The target is the J domain of the chaperone protein DnaJ from Rhodopseudomonas sp.

Target sequence: CYYETLEVERNADDSTLKSAFRKLAMKWHPDRNPGDPQCEIKFKEINEAYEVLKDGDKRAAYDRYG

Starting binder sequence: SMSYEEQMKAEARKIFELLEKLEDEELAREMKEFIALILKRFRELKAAGISPEELRREFEYNMHFLKLMREILEDMVAEKEAAEAQ

This is the structural model for those sequences.
Amino acid sequence: CYYETLEVERNADDSTLKSAFRKLAMKWHPDRNPGDPQCEIKFKEINEAYEVLKDGDKRAAYDRYG
Amino acid sequence: SMSYEEQMKAEARKIFELLEKLEDEELAREMKEFIALILKRFRELKAAGISPEELRREFEYNMHFLKLMREILEDMVAEKEAAEAQ
Repeated sequence: CYYETLEVERNADDSTLKSAFRKLAMKWHPDRNPGDPQCEIKFKEINEAYEVLKDGDKRAAYDRYG
Repeated sequence: SMSYEEQMKAEARKIFELLEKLEDEELAREMKEFIALILKRFRELKAAGISPEELRREFEYNMHFLKLMREILEDMVAEKEAAEAQ
């Protein structure tokens, strides 16, 4: 679930999504976690979640079918 | 011509200008420390002698991330300015 990935509620607004992404992306960035393969997986998941949820059309589709 | 590092620093300067507008000391400190880490790690990889192709991929990865952060900060500044206009 993308909302769980970003650690936000399903009704999170755009401002909340941006703040959550910024904090998590900085936390899990490979340069802060060198040599941690779980970090790379987590960082990719966070980027994917934000890419879908930041776009209103993609988010609406995800909420309906995802 | 601008080196990879100079291009990343130029993007970082745009980020620093946006941070000044937000007036959030903790965010500014955290973001500046993180950007300094990105630049430091890039210099370490270059000094370690990774291939030109690997260095280019690392540059592109870092630039994409910096541009994404700049876009988020631009939106935050726009929201702050809109709220202040009311």

All structures and binding outcomes here are computed predictions, not measurements.

## Trial 1: Phe34→Tyr

What happens when binder Phe34, in helix 2, gains a hydroxyl group?

The variant is predicted to bind far more weakly than the reference, meaning the best design so far, here the starting sequence. Phe34 rests against target Met26, His29 and Arg32, whereas the tyrosine variant cannot be placed reliably on the target. The rigid ring may leave no room for an added polar tip. Phenylalanine stays.

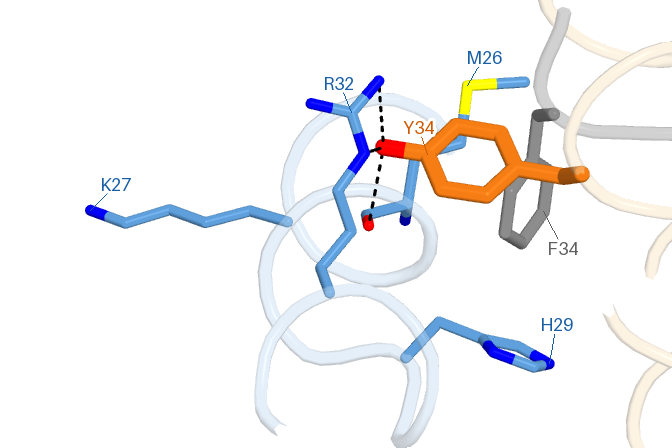
Phe34→Tyr, with the old side chain in gray, the new one in orange, and target Met26, Lys27, His29 and Arg32 in blue. The close-ups each come from a single predicted structure, whose polar contacts are dashed; the description keeps to bonds found in a majority of the models.

## Trial 2: Glu79→Asp

Does it matter if binder Glu79, in helix 3, is shortened but keeps its charge?

The substitution is predicted to be neutral. Glu79 forms a salt bridge with target Lys18, while aspartate makes no lasting contact with the target. This bridge therefore seems to contribute little, and the reference is unchanged.

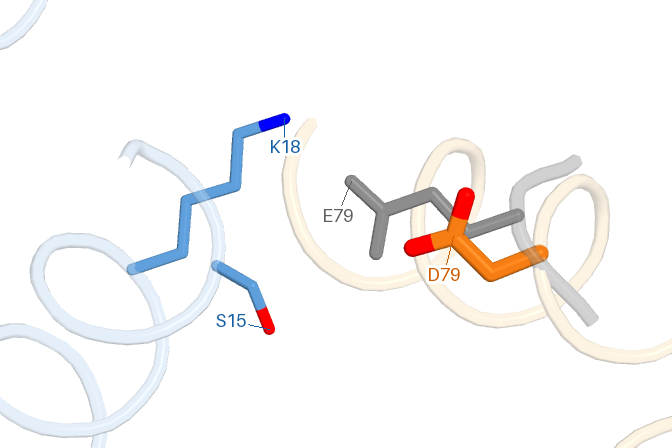
Glu79→Asp beside target Ser15 and Lys18.

## Trial 3: Leu37→Gln

How does glutamine fare in place of Leu37 in the binder's helix 2?

It underperforms in silico. Leucine lies against target Asp31 and Arg32, and with glutamine the binding arrangement becomes uncertain. Even charged residues have nonpolar carbons in their side chains, and leucine probably covers these better than a polar amide can. Leucine is retained.

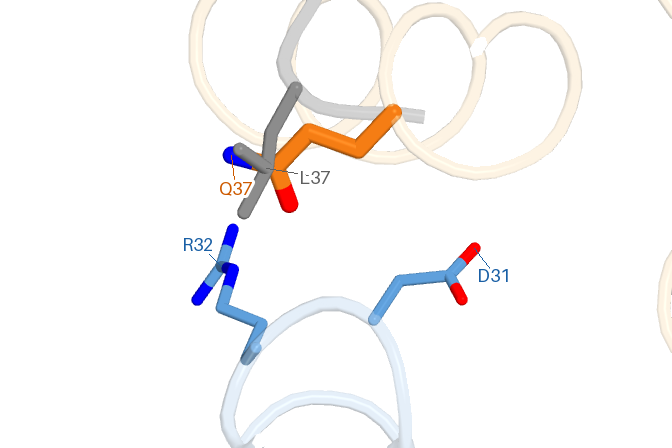
Leu37→Gln with target Asp31 and Arg32.

## Trial 4: Ile72→Tyr

What follows from putting an aromatic ring at binder position 72, in helix 3?

The calculation strongly disfavors it. Ile72 nestles among target Lys18, Phe21 and Tyr50, but no dependable complex emerges with tyrosine. A compact, branched hydrocarbon plausibly fits against those rings where a longer, flatter side chain would crowd them. The reference keeps Ile72.

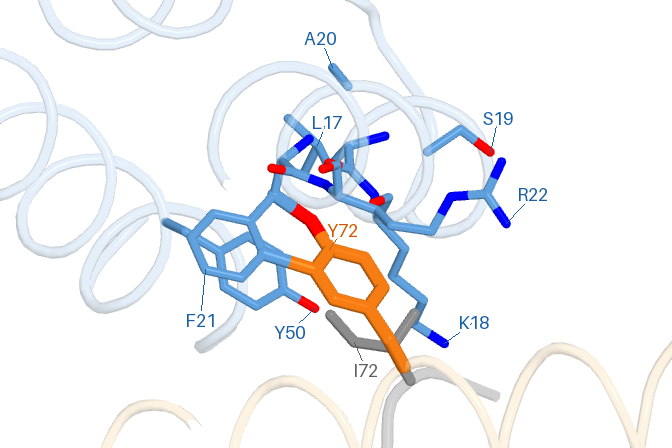
Ile72→Tyr among target residues including Lys18, Phe21, Arg22 and Tyr50.

## Trial 5: Ile38→Val

What is the effect of trimming a methyl group from binder Ile38, in helix 2?

Predicted binding is about the same. Isoleucine only grazes target His29 and Asp31, and valine still brushes Asp31. With such light contact, the missing carbon apparently costs little. The substitution is not carried forward.

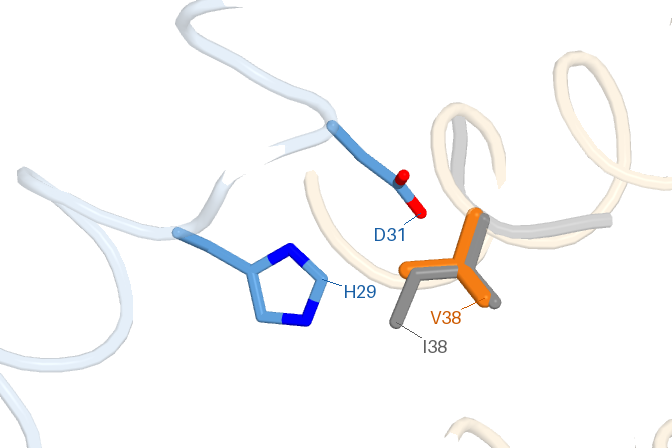
Ile38→Val next to target His29 and Asp31.

## Trial 6: Ile38→Tyr

And if the same binder position takes tyrosine?

This is predicted to be deleterious. Isoleucine's light contact with target His29 and Asp31 gives way to a complex with no well-defined geometry. Light contact need not imply spare room, and the ring may be too large for the space. Ile38 remains.

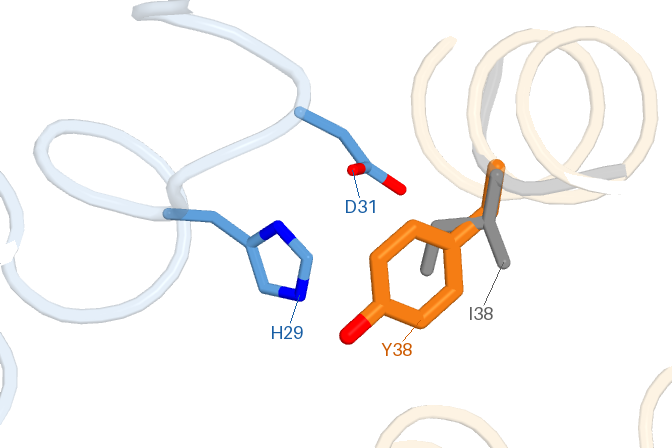
Ile38→Tyr, with the variant overlaid on the earlier design's pose near target His29 and Asp31.

## Trial 7: Phe34→Met

How does methionine compare with phenylalanine at binder position 34?

It outperforms the reference in silico. Methionine keeps the contacts with target His29 and Arg32, although both this position and binder Glu30 lose touch with target Met26. The gain thus does not come with new partners. Perhaps a flexible, nonpolar chain settles against His29 and Arg32 more comfortably than either aromatic ring. This variant becomes the reference.

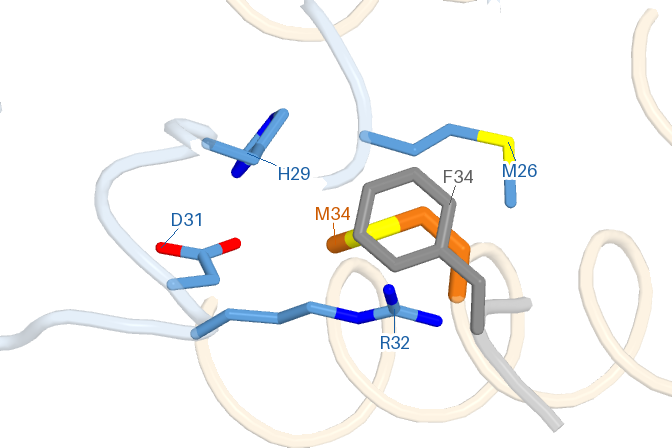
Phe34→Met with target Met26, His29, Asp31 and Arg32.

## Trial 8: Arg41→Leu

What does exchanging binder Arg41, in helix 2, for leucine do?

It is predicted to destabilize the complex greatly. Both side chains lie against target Asp31, so the contacts alone do not explain the result. A reasonable inference is that arginine's positive charge complements the aspartate, which also has the binder's negative Glu58 nearby. Arginine is kept.

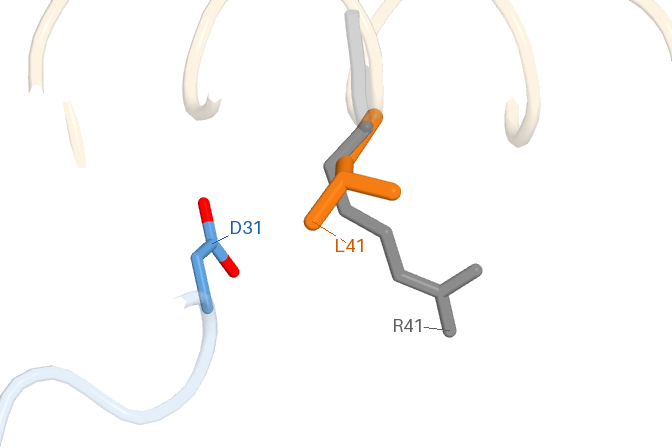
Arg41→Leu beside target Asp31.

## Trial 9: Ile72→Asp

How does the binder respond to a small acidic residue at position 72?

It underperforms by a wide margin in silico. Isoleucine contacts target Lys18, Phe21 and Tyr50, while the aspartate variant has no trustworthy placement. Aspartate could in principle pair with the lysine, but stripping water from a carboxylate beside aromatic rings is probably too costly. Together with the tyrosine result, this suggests a need for both nonpolar character and the proper shape. Ile72 stays.

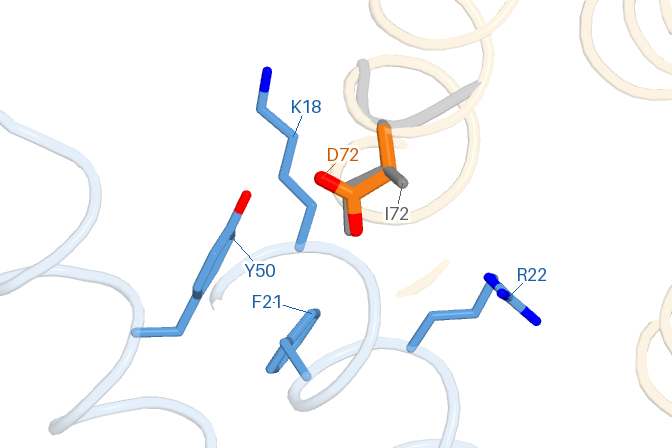
Ile72→Asp, with the variant superimposed on the earlier design's pose by target Lys18, Phe21, Arg22 and Tyr50.

## Trial 10: Phe65→Ser

What if serine replaces Phe65 in the binder's helix 3?

Much weaker binding is predicted. The phenyl ring sits against target Ala25, His29 and Phe43, and without it the model finds no convincing way to seat the binder. Serine is presumably too small and polar to cover this largely hydrophobic patch. The reference stands.

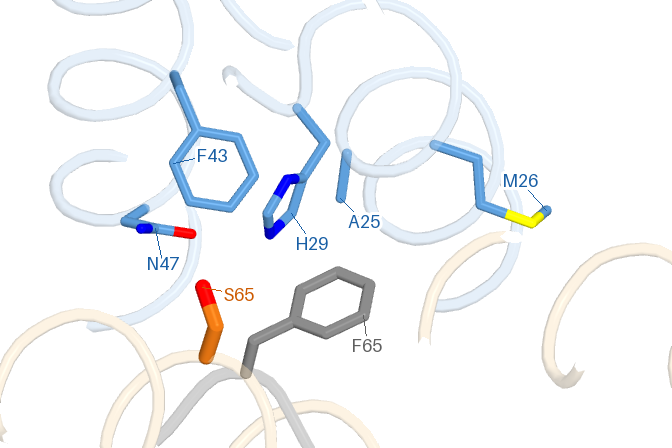
Phe65→Ser facing target Ala25, Met26, His29, Phe43 and Asn47.

## Trial 11: Asn62→Ser

What about serine in place of binder Asn62, one turn earlier in that helix?

The calculation is essentially indifferent. Asparagine only skims target Asp31, and serine has no persistent partner on the target. There seems to be little interaction to lose, and Asn62 is left in place.

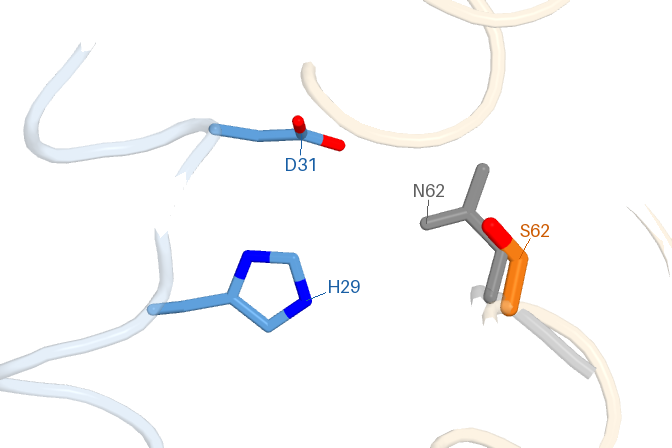
Asn62→Ser near target His29 and Asp31.

## Trial 12: Leu68→Phe

How does enlarging binder Leu68, in helix 3, to phenylalanine turn out?

The substitution is disfavored by the calculation. Leucine touches target Phe21, while phenylalanine also reaches Tyr50, Glu51 and Lys54. Wider contact is not necessarily a better fit: the ring may crowd the surface or screen those charged groups from water. It is not adopted.

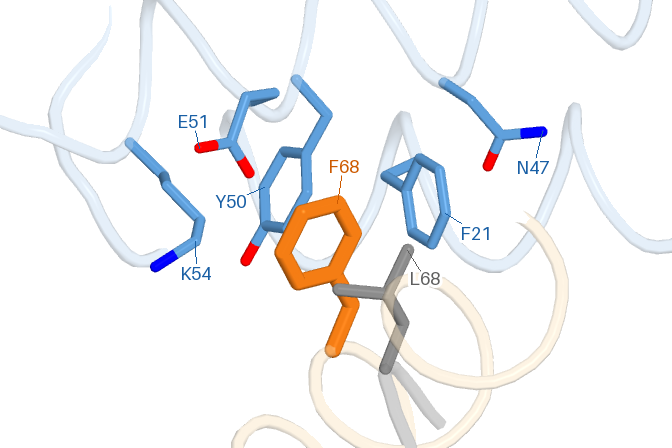
Leu68→Phe with target Phe21, Asn47, Tyr50, Glu51 and Lys54.

## Trial 13: Leu68→Thr

What does threonine do at the same binder position?

It is predicted to stabilize the complex. Threonine preserves the contact with target Phe21 and adds one with Tyr50. Being short and branched close to the backbone, it may let the helix sit against these rings more easily than leucine or phenylalanine does. Thr68 joins Met34 in the new reference.

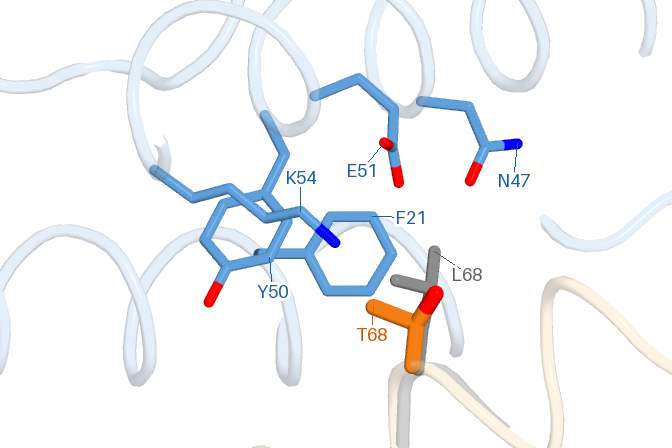
Leu68→Thr with target Phe21, Asn47, Tyr50, Glu51 and Lys54.

## Trial 14: Ile38→Met

What comes of swapping binder Ile38 for unbranched methionine?

The swap is predicted to be strongly deleterious. In the current reference, Ile38 rests against target His29, whereas methionine only brushes His29 and Asp31. Elsewhere, the salt bridge from binder Glu71 to target Lys54 disappears, which may signal a shift of the binder. Since valine is tolerated earlier and tyrosine is not, the site appears to prefer a short, branched side chain. Isoleucine is retained.

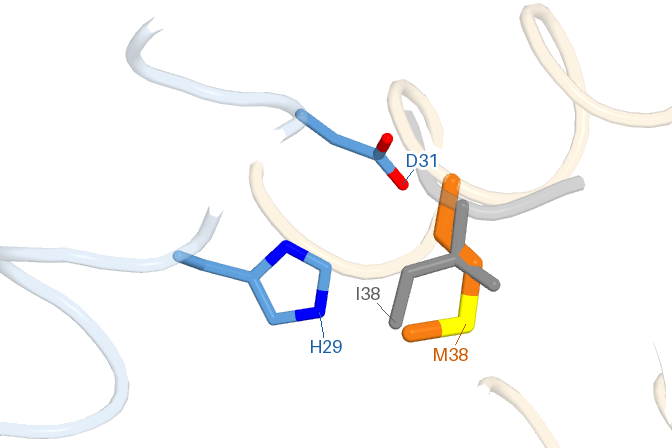
Ile38→Met alongside target His29 and Asp31.

## Trial 15: Leu37→Phe

How does a larger hydrophobic residue perform at binder position 37?

It falls far short of the reference in silico. Leucine's close contact with target Asp31 and Arg32 dwindles to a glancing one with phenylalanine. Hydrophobicity alone seems insufficient, perhaps because a flat ring cannot follow the surface that leucine fits. The reference does not change.

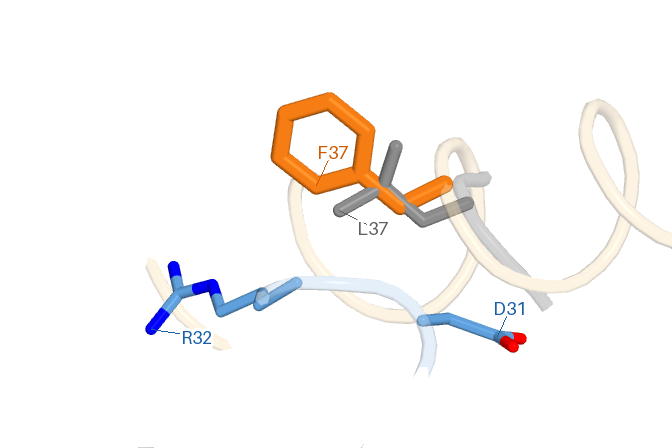
Leu37→Phe next to target Asp31 and Arg32.

## Trial 16: Leu37→Lys

And what if binder position 37 carries a positive charge?

The variant is predicted to bind much more weakly. Lysine gives up leucine's packing and brings its charge close to the like charge of target Arg32. Binder Arg41 gains a salt bridge with target Asp31, and binder Glu58 no longer lies near that aspartate. However, binder Tyr61 loses contact with target Pro30, as does binder Phe65 with target Ala25. Repulsion and lost packing probably outweigh the gains, so Leu37 stays.

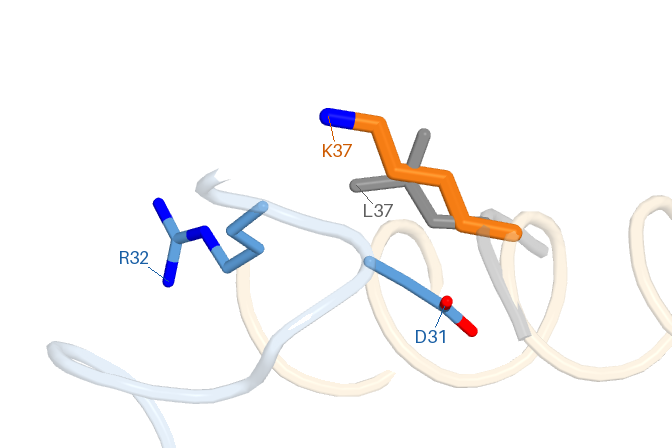
Leu37→Lys beside target Asp31 and Arg32.

## Trial 17: Glu71→Gln

What is the result of removing the charge from binder Glu71, in helix 3?

No appreciable change in binding is predicted. Glutamate's salt bridge with target Lys54 is lost, and glutamine finds no stable contact to replace it. As at position 79, the ion pair seems dispensable, possibly because water competes for both charges. The reference keeps Glu71.

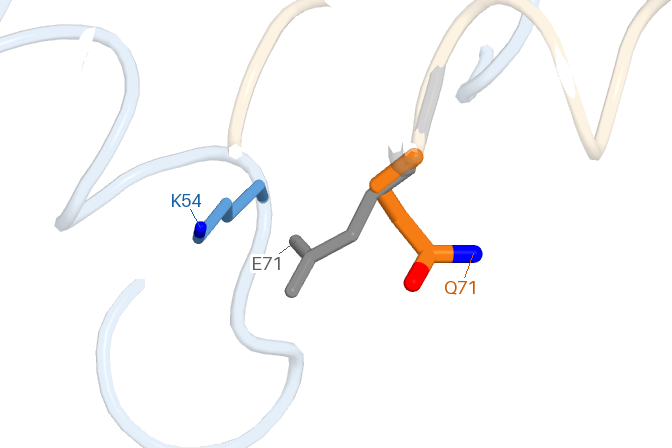
Glu71→Gln with target Lys54.

## Trial 18: Tyr61→Ala

What happens when binder Tyr61, in helix 3, becomes alanine?

The substitution is predicted to be beneficial. Tyrosine leans on target Pro30 and Phe43, while alanine makes no sustained contact, so the contacts do not account for the gain. One possibility is that the bulky ring hinders the seating of neighboring residues. Ala61 is carried forward.

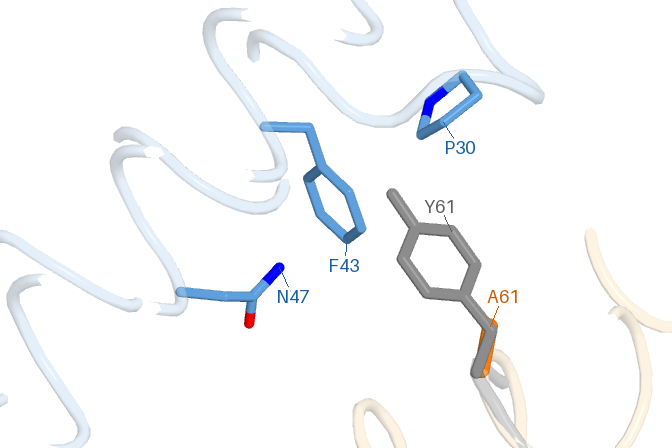
Tyr61→Ala near target Pro30, Phe43 and Asn47.

## The resulting design

The best design overall combines Phe34→Met, Tyr61→Ala and Leu68→Thr. It is predicted to bind far more tightly than the starting binder, and its interface is modelled with confidence.

Final binder sequence: SMSYEEQMKAEARKIFELLEKLEDEELAREMKEMIALILKRFRELKAAGISPEELRREFEANMHFLKTMREILEDMVAEKEAAEAQ

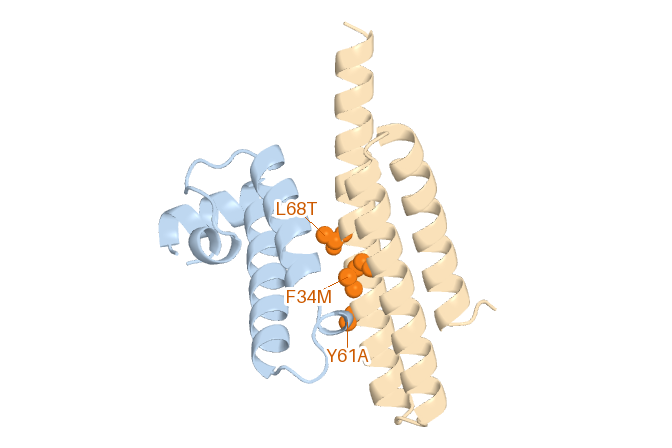
The whole final complex, with the target in pale blue, the binder in pale orange and the side chains that differ from the start as orange spheres.

## What this target wants from a binder

Along binder helix 3, the predictions favor well-fitted nonpolar side chains against the target's aromatic residues. Phe65 covers target Ala25, His29 and Phe43, and Ile72 meets target Lys18, Phe21 and Tyr50. Beside these anchors, smaller residues are preferred: threonine at 68 and alanine at 61.

Along binder helix 2, which faces target His29, Asp31 and Arg32, they favor flexible methionine at 34, leucine at 37, a short branched residue at 38 and positively charged arginine at 41. Binder Leu27, Met31, His64, Met69, Asp75 and Met76 also touch the target in the final model, but their importance is untested.

The calculation is tolerant of the changes tried at binder positions 62, 71 and 79, even where a salt bridge is lost. It argues against tyrosine at 34, aromatic rings at 37, 38, 68 and 72, methionine at 38 and leucine at 41. It also disfavors trading the nonpolar side chains at 37, 65 and 72 for polar or charged ones, even when an opposite charge on the target lies close by.